Substitutions in a nanobody against a Bacteroidales nucleotidyltransferase domain

The target was a nucleotidyltransferase domain from Bacteroidales.

Target sequence: MNRKELVKRLKYMIKSVAPNSQTILYGSEARGEAKQNSDIDILILVDKDTVSPMEEDVITAPIYDLEIETGTIISPIVMTRKAWEAAKRKTVFYYNVMKDGVLL

Starting nanobody, numbered sequentially rather than by an antibody scheme: EVKLVESGGGLVQPGGSLRLSCAASGFISTIGWTGWYRQTPGKQRDLVADIESDGNIDYGDSVKGRFTISRDNTKNTVYLQMNSLKPEDTAVYYCARWQAGIGKLGEYWGQGTQVTVSS

Predicted complex (target, then binder):
Amino acid sequence: MNRKELVKRLKYMIKSVAPNSQTILYGSEARGEAKQNSDIDILILVDKDTVSPMEEDVITAPIYDLEIETGTIISPIVMTRKAWEAAKRKTVFYYNVMKDGVLL
Amino acid sequence: EVKLVESGGGLVQPGGSLRLSCAASGFISTIGWTGWYRQTPGKQRDLVADIESDGNIDYGDSVKGRFTISRDNTKNTVYLQMNSLKPEDTAVYYCARWQAGIGKLGEYWGQGTQVTVSS
């Protein structure tokens, strides 16, 4: 399975477990600079005021199953949309995702 | 849960055309993608073309410009128009669909249809 297909599987897997979420691919994969052993970096924005560890696990568990199936490291970050918007123009991370990120 | 039935395969001369159809039945989610994959004996299945629910389309490098994927959502059917066929296109063509389910991504395959390009 190529990395483009893996990203597509991630896109729709996340929609199945978090249908109102928004997923942003960032880092080397989003820039087209990924190497064979590069992580796939994704940011998952959920429409909730807070996300408990259990709610986060519902989203990330199938991602880790896909990681095991494919042998590719996938690095998810789950945030509320409120927390993401509050970070606007305050962190290097926010700037880097907005610079290179691809909405899935 | 989802059943895929391919049709339209057959024998054709080099330079000819075929149109494959993949009819989906059962519980069809609106979120996912459907694609065509092909396999020759002793090799892995290769992507030919796929179409996502958002309309995004991807093609395998060897078929770009010759094959066109399309769909008819009223019939839950995905088509592959194959033009300028070459002997190298000879394979079993499979339809596959991935769709959002409860807590997982469902994966479904058809039984395949033979395409043979030979003089």
């Amino acid at each position: 399975m190529n990395r483009k297909e893996l990203v597509k599987r991630l896109k729709y897997m996340i929609k199945s477990v978090a249908p109102n979420s928004q997923t942003i691919l960032y880092g080397s994969e989003a820039r087209g600079e990924a190497k064979q052993n590069s992580d796939i970096d994704i940011l998952i924005l959920v429409d909730k005021d807070t996300v408990s560890p259990m709610e986060e696990d519902v989203i990330t568990a199938p991602i880790y199953d896909l990681e095991i199936e494919t042998g590719t490291i996938i690095s998810p970050i789950v945030m509320t949309r409120k927390a993401w918007e509050a970070a606007k123009r305050k962190t290097v991370f926010y700037y880097n995702v907005m610079k290179d990120g691809v909405l899935l | 849960e989802v059943k895929l039935v391919e049709s339209g395969g057959g024998l054709v001369q080099p330079g000819g055309s075929l149109r494959l159809s993949c009819a989906a039945s059962g519980f069809i989610s609106t979120i996912g993608w459907t694609g065509w994959y092909r396999q020759t004996p002793g090799k892995q299945r290769d992507l030919v073309a796929d179409i996502e629910s958002d309309g995004n389309i991807d093609y395998g490098d060897s078929v770009k410009g010759r094959f066109t994927i399309s769909r008819d959502n009223t019939k839950n059917t995905v088509y592959l128009q194959m033009n300028s066929l070459k002997p190298e296109d000879t394979a079993v063509y499979y339809c596959a669909r991935w769709q959002a389910g409860i807590g997982k991504l469902g994966e479904y395959w058809g039984q395949g249809t033979q395409v043979t390009v030979s003089s």

All structures and outcomes were computed by predicting and scoring the interface, and none was confirmed by experiment.

Trial 1. Changing Trp33 to Phe in the nanobody's CDR1 greatly increased predicted affinity. The smaller ring kept the packing against target Lys8, Arg9 and Tyr12 and added Glu5. Binder Asp50 and Asp58 gained contacts with target Lys8, as did binder Trp98 with Glu5, suggesting that phenylalanine let its neighbours fit more closely. This variant became the current lead.

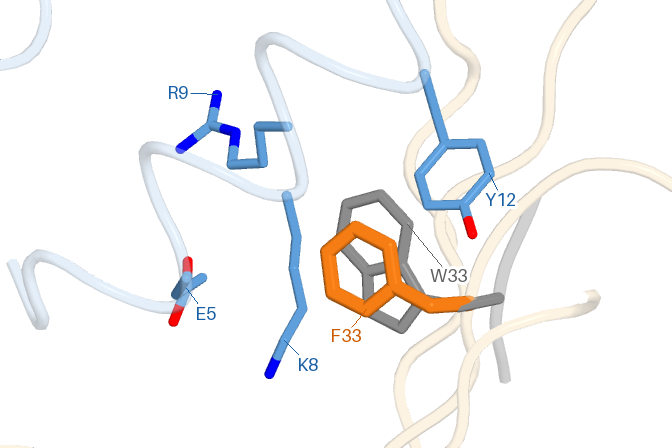
Trp33 to Phe, with the old side chain in gray, the new one in orange and target Glu5, Lys8, Arg9 and Tyr12 in blue. Each close-up shows one of several predicted models, with close polar atoms joined by dashes; some don't hold up in repeat predictions, and the text doesn't count them.

Trial 2. With Phe33 to Met, computed binding went down sharply. Methionine still lay against target Lys8 and Tyr12 but missed Glu5 and Arg9, and binder Asp54 lost its salt bridge to Lys11. A flexible chain probably filled this site less well than a flat ring. Phe33 was kept.

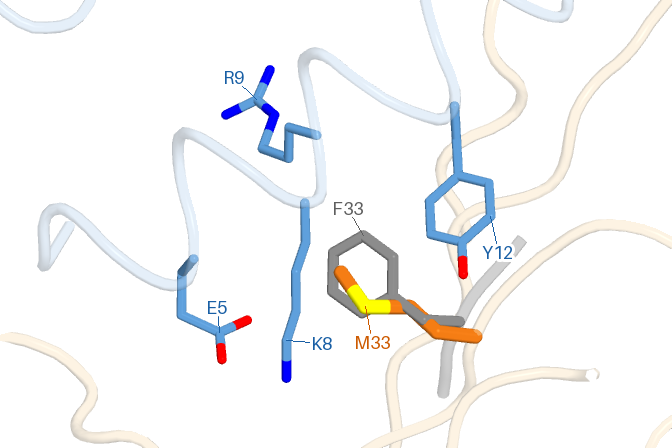
Phe33 to Met, with target Glu5, Lys8, Arg9 and Tyr12.

Trial 3. Ile31 to Leu, in CDR1, was superior by the score and was carried forward. Isoleucine had packed against target Tyr12 and Lys15, whereas leucine retained only Tyr12. A backbone hydrogen bond also appeared between binder Gly103 and target Ser16, so the benefit may have come from an adjustment of the loops.

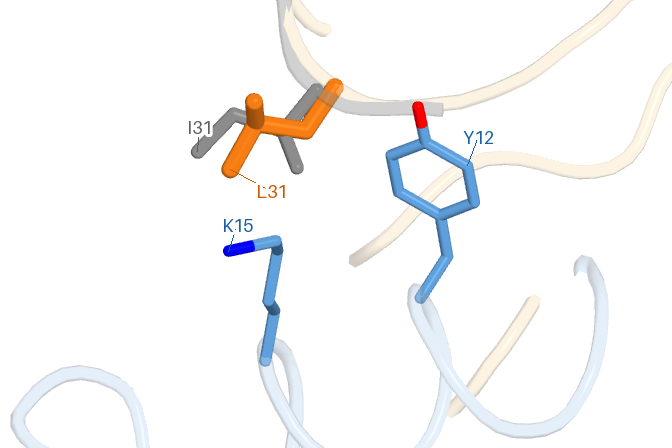
Ile31 to Leu, with target Tyr12 and Lys15.

Trial 4. The predicted effect of Asp50 to Gln, in CDR2, was strongly negative. A salt bridge to target Lys8 gave way to a hydrogen bond, although binder Glu52 gained a salt bridge to that lysine. The missing charge, the longer side chain or both could have been responsible. Asp50 stayed.

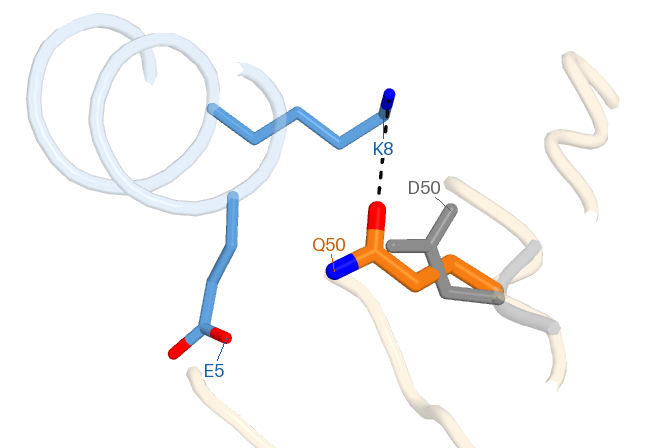
Asp50 to Gln, with target Glu5 and Lys8.

Trial 5. Gly103 to Leu, in CDR3, decreased predicted affinity and was set aside. Glycine's backbone hydrogen bond to target Ser16 was replaced by glancing contact with Ser16 and Val17, and binder Tyr37 lost a hydrogen bond to Glu5. The added bulk may have kept the loop from approaching the target helix.

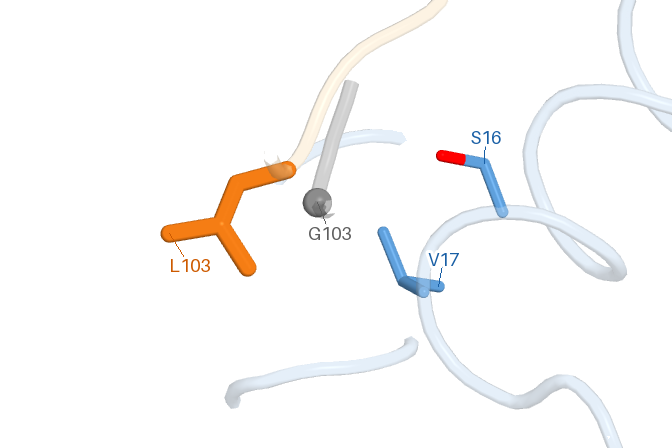
Gly103 to Leu, with target Ser16 and Val17.

Trial 6. Ser53 to Val in CDR2, combined with Leu105 to Tyr in CDR3, was inferior to the current lead by the score. Valine packed more fully against target Tyr12, but tyrosine kept only Met13 from leucine's contacts with target Arg9, Tyr12 and Met13. Binder Ala100, Gly103 and Lys104 all lost contacts with target Ser16. Neither substitution could be blamed individually, and neither was kept.

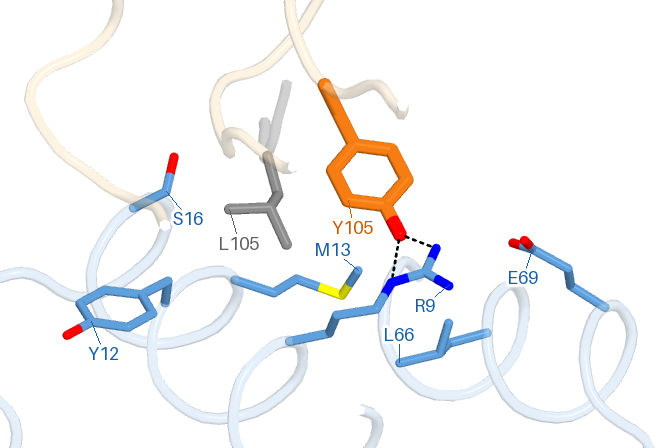
Leu105 to Tyr, with target residues including Arg9, Tyr12, Met13 and Ser16.

Trial 7. Computed binding fell steeply with Phe33 to Asn. The variant could not be placed reliably on the target, so its contacts were unknown. A short polar side chain presumably could not replace the ring's packing across target Glu5, Lys8, Arg9 and Tyr12. The current lead was unchanged.

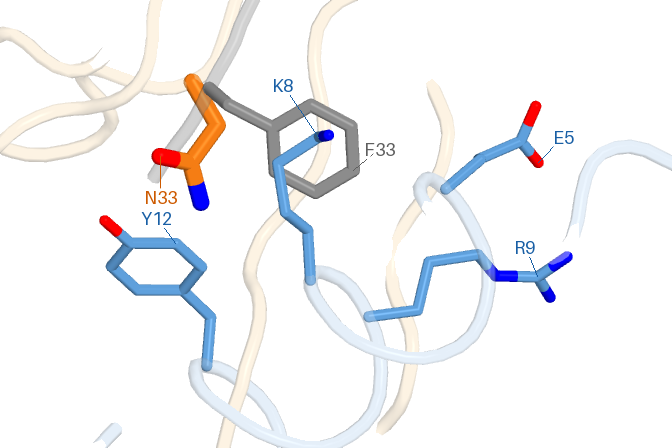
Phe33 to Asn, superimposed on the earlier design's pose, with target Glu5, Lys8, Arg9 and Tyr12.

Trial 8. Pairing Phe33 to Trp with Glu52 to Asp, in CDR2, had a strongly negative predicted effect, and both were dropped. No dependable binding arrangement emerged. Glu52 had packed against target Lys8 and Tyr12, formed a salt bridge with Lys11 and hydrogen-bonded to Tyr12. Aspartate may have been too short to do all this, but tryptophan had already ranked far below phenylalanine, so the cost of Asp52 itself remained unclear.

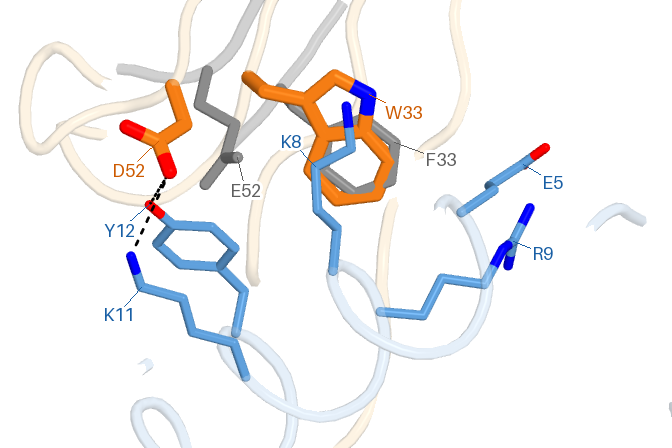
Phe33 to Trp and Glu52 to Asp, with target Glu5, Lys8, Arg9, Lys11 and Tyr12.

Trial 9. Trp98 to Asp, in CDR3, greatly decreased predicted affinity and left the nanobody's placement uncertain. The indole had rested against target Glu5 and Arg9. Aspartate offered much less packing surface, and its charge may have been unwelcome near Glu5. Trp98 was retained.

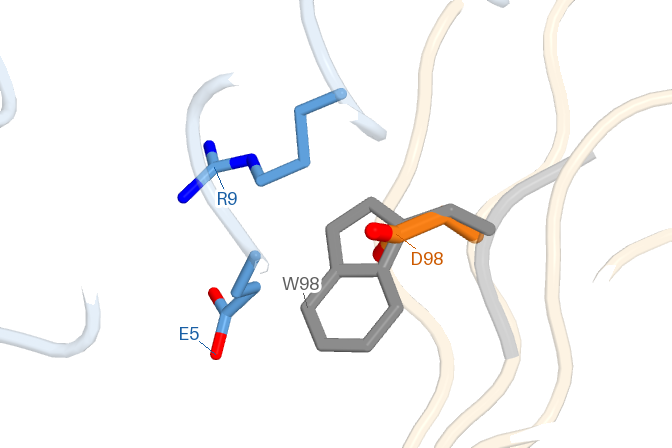
Trp98 to Asp, superimposed on the earlier design's pose, with target Glu5 and Arg9.

Trial 10. Glu52 to Pro together with Gly103 to Asp was far inferior by the score, and neither was adopted. The modelled complex was too uncertain to show contacts. Proline removed the carboxylate that had engaged target Lys11 and Tyr12, while aspartate added a side chain where glycine had approached Ser16. Either could have contributed.

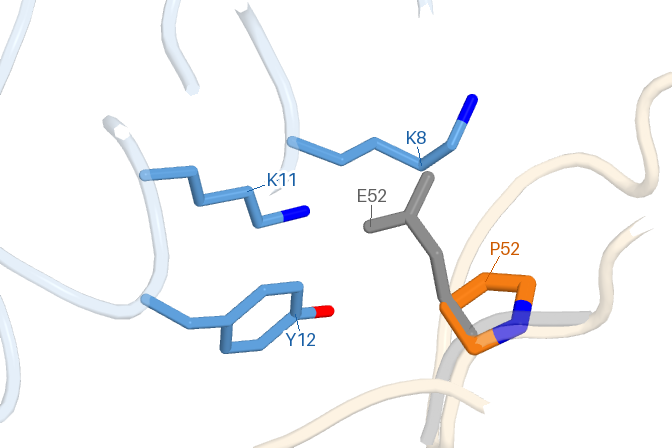
Glu52 to Pro, superimposed on the earlier design's pose, with target Lys8, Lys11 and Tyr12.

Trial 11. Computed binding went down with Gly103 to Phe. The ring only grazed target Ser16, Val17 and Pro62, the backbone hydrogen bond to Ser16 disappeared, and binder Leu31 lost its packing against Tyr12. As with leucine, a large side chain seemed to cost a close backbone approach for little return. Gly103 remained.

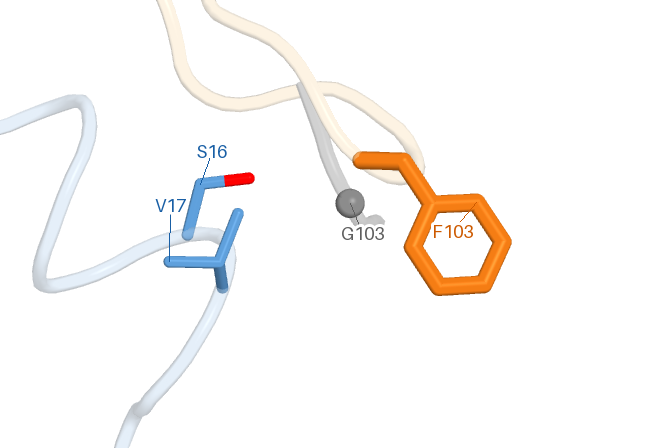
Gly103 to Phe, with target Ser16 and Val17.

Trial 12. Ser53 to Asp combined with Leu105 to Gly increased predicted affinity, and both entered the current lead. Position 53 still only brushed target Tyr12, and glycine gave up leucine's packing against Arg9, Tyr12 and Met13. Elsewhere, binder Asp54 gained a hydrogen bond to Tyr12, Leu31 reached Ser16, and Asp58 moved its salt bridge from Lys8 to Lys4. Binder Phe33 and Tyr37 lost contacts with Tyr12 and Glu5, respectively. These mixed changes neither explained the gain clearly nor assigned it to one substitution.

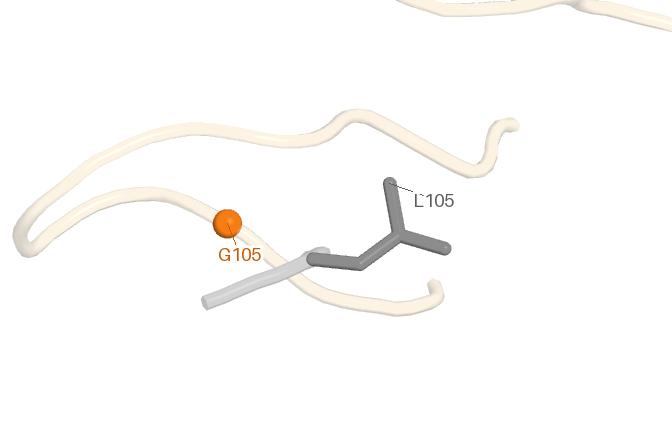
Leu105 to Gly, with the old binder superimposed on the new pose and no target residue near enough to draw.

Trial 13. The predicted effect of Trp98 to Glu was strongly negative, and the substitution was rejected. Tryptophan had packed against target Arg9. Glutamate could in principle pair with that arginine, yet no reliable complex was obtained. Both acids had now fared poorly here, suggesting that a broad packing surface mattered more than an opposite charge.

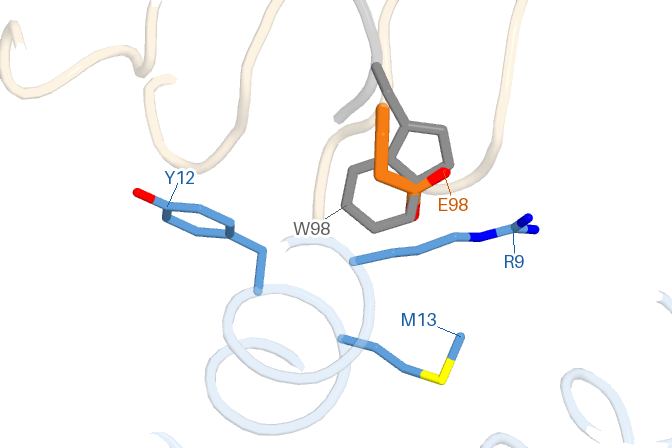
Trp98 to Glu, with target Arg9, Tyr12 and Met13.

Trial 14. Asp50 to Thr left computed binding about the same, so the current lead stood. Threonine gave up the salt bridge to target Lys8, but binder Asp58 switched from Lys4 to Lys8, and binder Tyr37 regained its hydrogen bond to Glu5. A charge at position 50 was thus dispensable in this background. Glutamine's earlier penalty may have reflected its length or the different surrounding sequence.

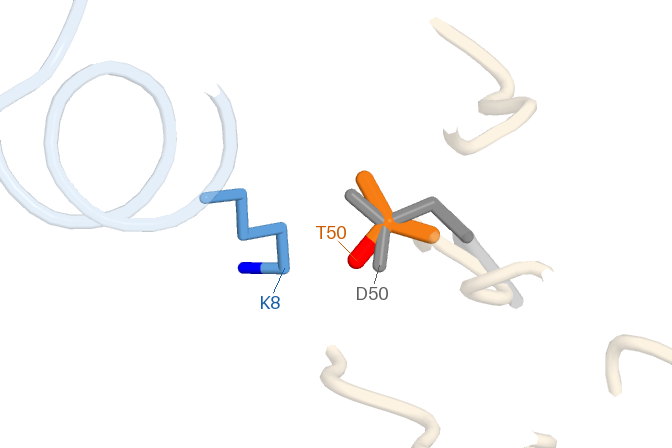
Asp50 to Thr, with target Lys8.

Trial 15. Predicted affinity decreased with Asp54 to Met, in CDR2. Methionine packed against target Tyr12 and Lys15 and hydrogen-bonded to Tyr12 through its backbone, but it could not form aspartate's salt bridge to Lys11. The added packing apparently did not repay that loss, and Asp54 was kept.

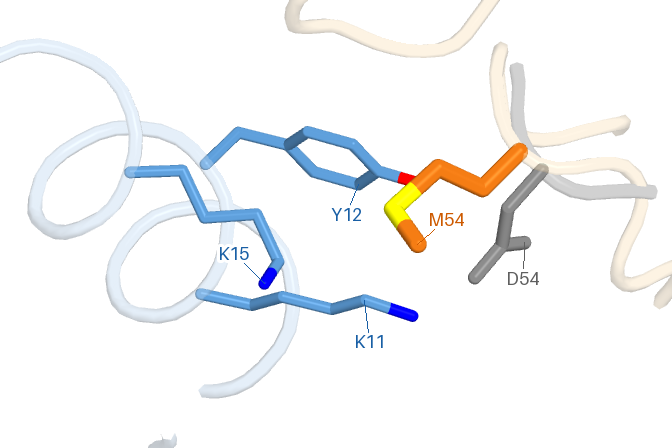
Asp54 to Met, with target Lys11, Tyr12 and Lys15.

Trial 16. Gly32 to Arg, in CDR1, was far inferior by the score and was discarded. Glycine had made only marginal contact with target Tyr12, and the variant's position on the target was unresolved. Arginine may have crowded the loop or been repelled by the lysine-rich target helix, but no contacts were available to show this.

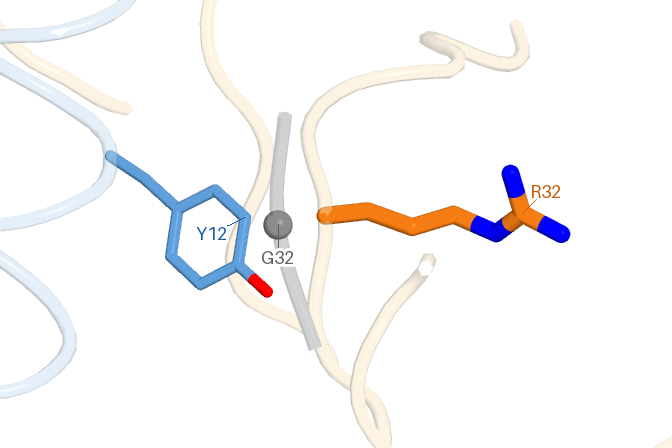
Gly32 to Arg, with target Tyr12.

Trial 17. With Gly101 to Val, in CDR3, computed binding went up, and the substitution was carried forward. Valine, like glycine, only skimmed target Ser16. However, binder Ala100 shifted its packing from target Tyr12 to Met13, Trp98 also reached Met13, and the Gly103 backbone gained a hydrogen bond to Ser16. The branched residue may have steadied the loop in a better-fitting shape.

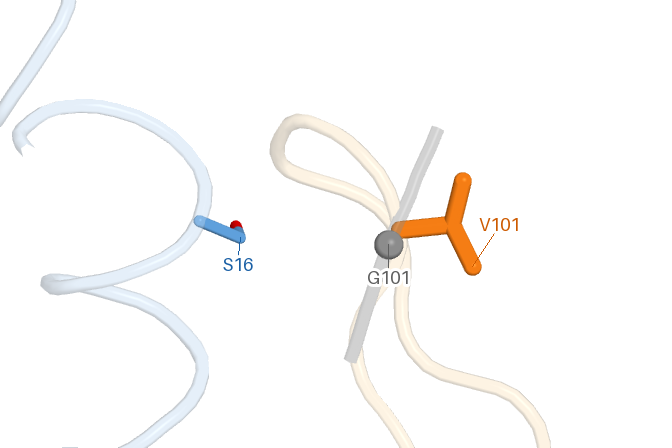
Gly101 to Val, with target Ser16.

The variant from trial 17 ranked best overall, with predicted affinity far above that of the start and a confidently modelled interface. It carried Ile31 to Leu, Trp33 to Phe, Ser53 to Asp, Gly101 to Val and Leu105 to Gly.

Final sequence: EVKLVESGGGLVQPGGSLRLSCAASGFISTLGFTGWYRQTPGKQRDLVADIEDDGNIDYGDSVKGRFTISRDNTKNTVYLQMNSLKPEDTAVYYCARWQAVIGKGGEYWGQGTQVTVSS

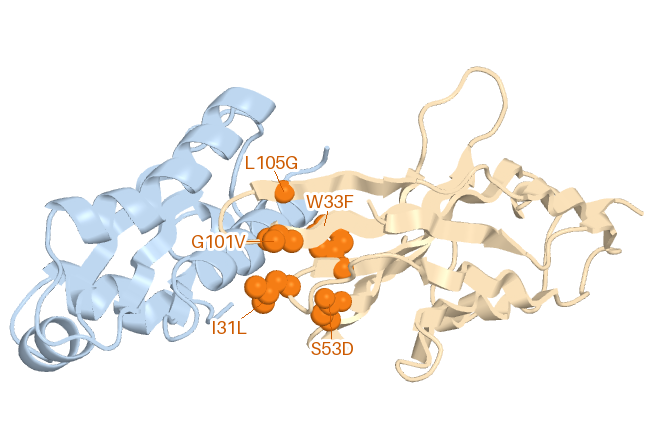
The whole final complex, with the target in pale blue, the binder in pale orange and side chains that differ from the start as orange spheres.

Against this target, the predictions favor a binder that combines nonpolar packing with acidic side chains along the helix from Lys4 to Val17. The packing comes from binder Phe33 against target Glu5, Lys8, Arg9 and Tyr12, from Leu31 against Tyr12, Lys15 and Ser16, and from Trp98 against Arg9 and, with Ala100, Met13. Binder Glu52 and Asp54 supply carboxylates for target Lys11 and Tyr12. Binder Asp50, Asp58 and Glu107 pair with target Lys8, Lys4 and Arg9, respectively, although threonine served about equally at position 50 and the other two were never varied. In CDR3, the predictions favor valine at 101 and glycine at 103, whose backbone meets target Ser16. Binder Asp53 and Gly105 are supported only as a pair.

The predictions disfavor a larger ring or a nonaromatic side chain at binder position 33, acids at 98, bulk at 103, arginine at 32, glutamine at 50 and methionine at 54.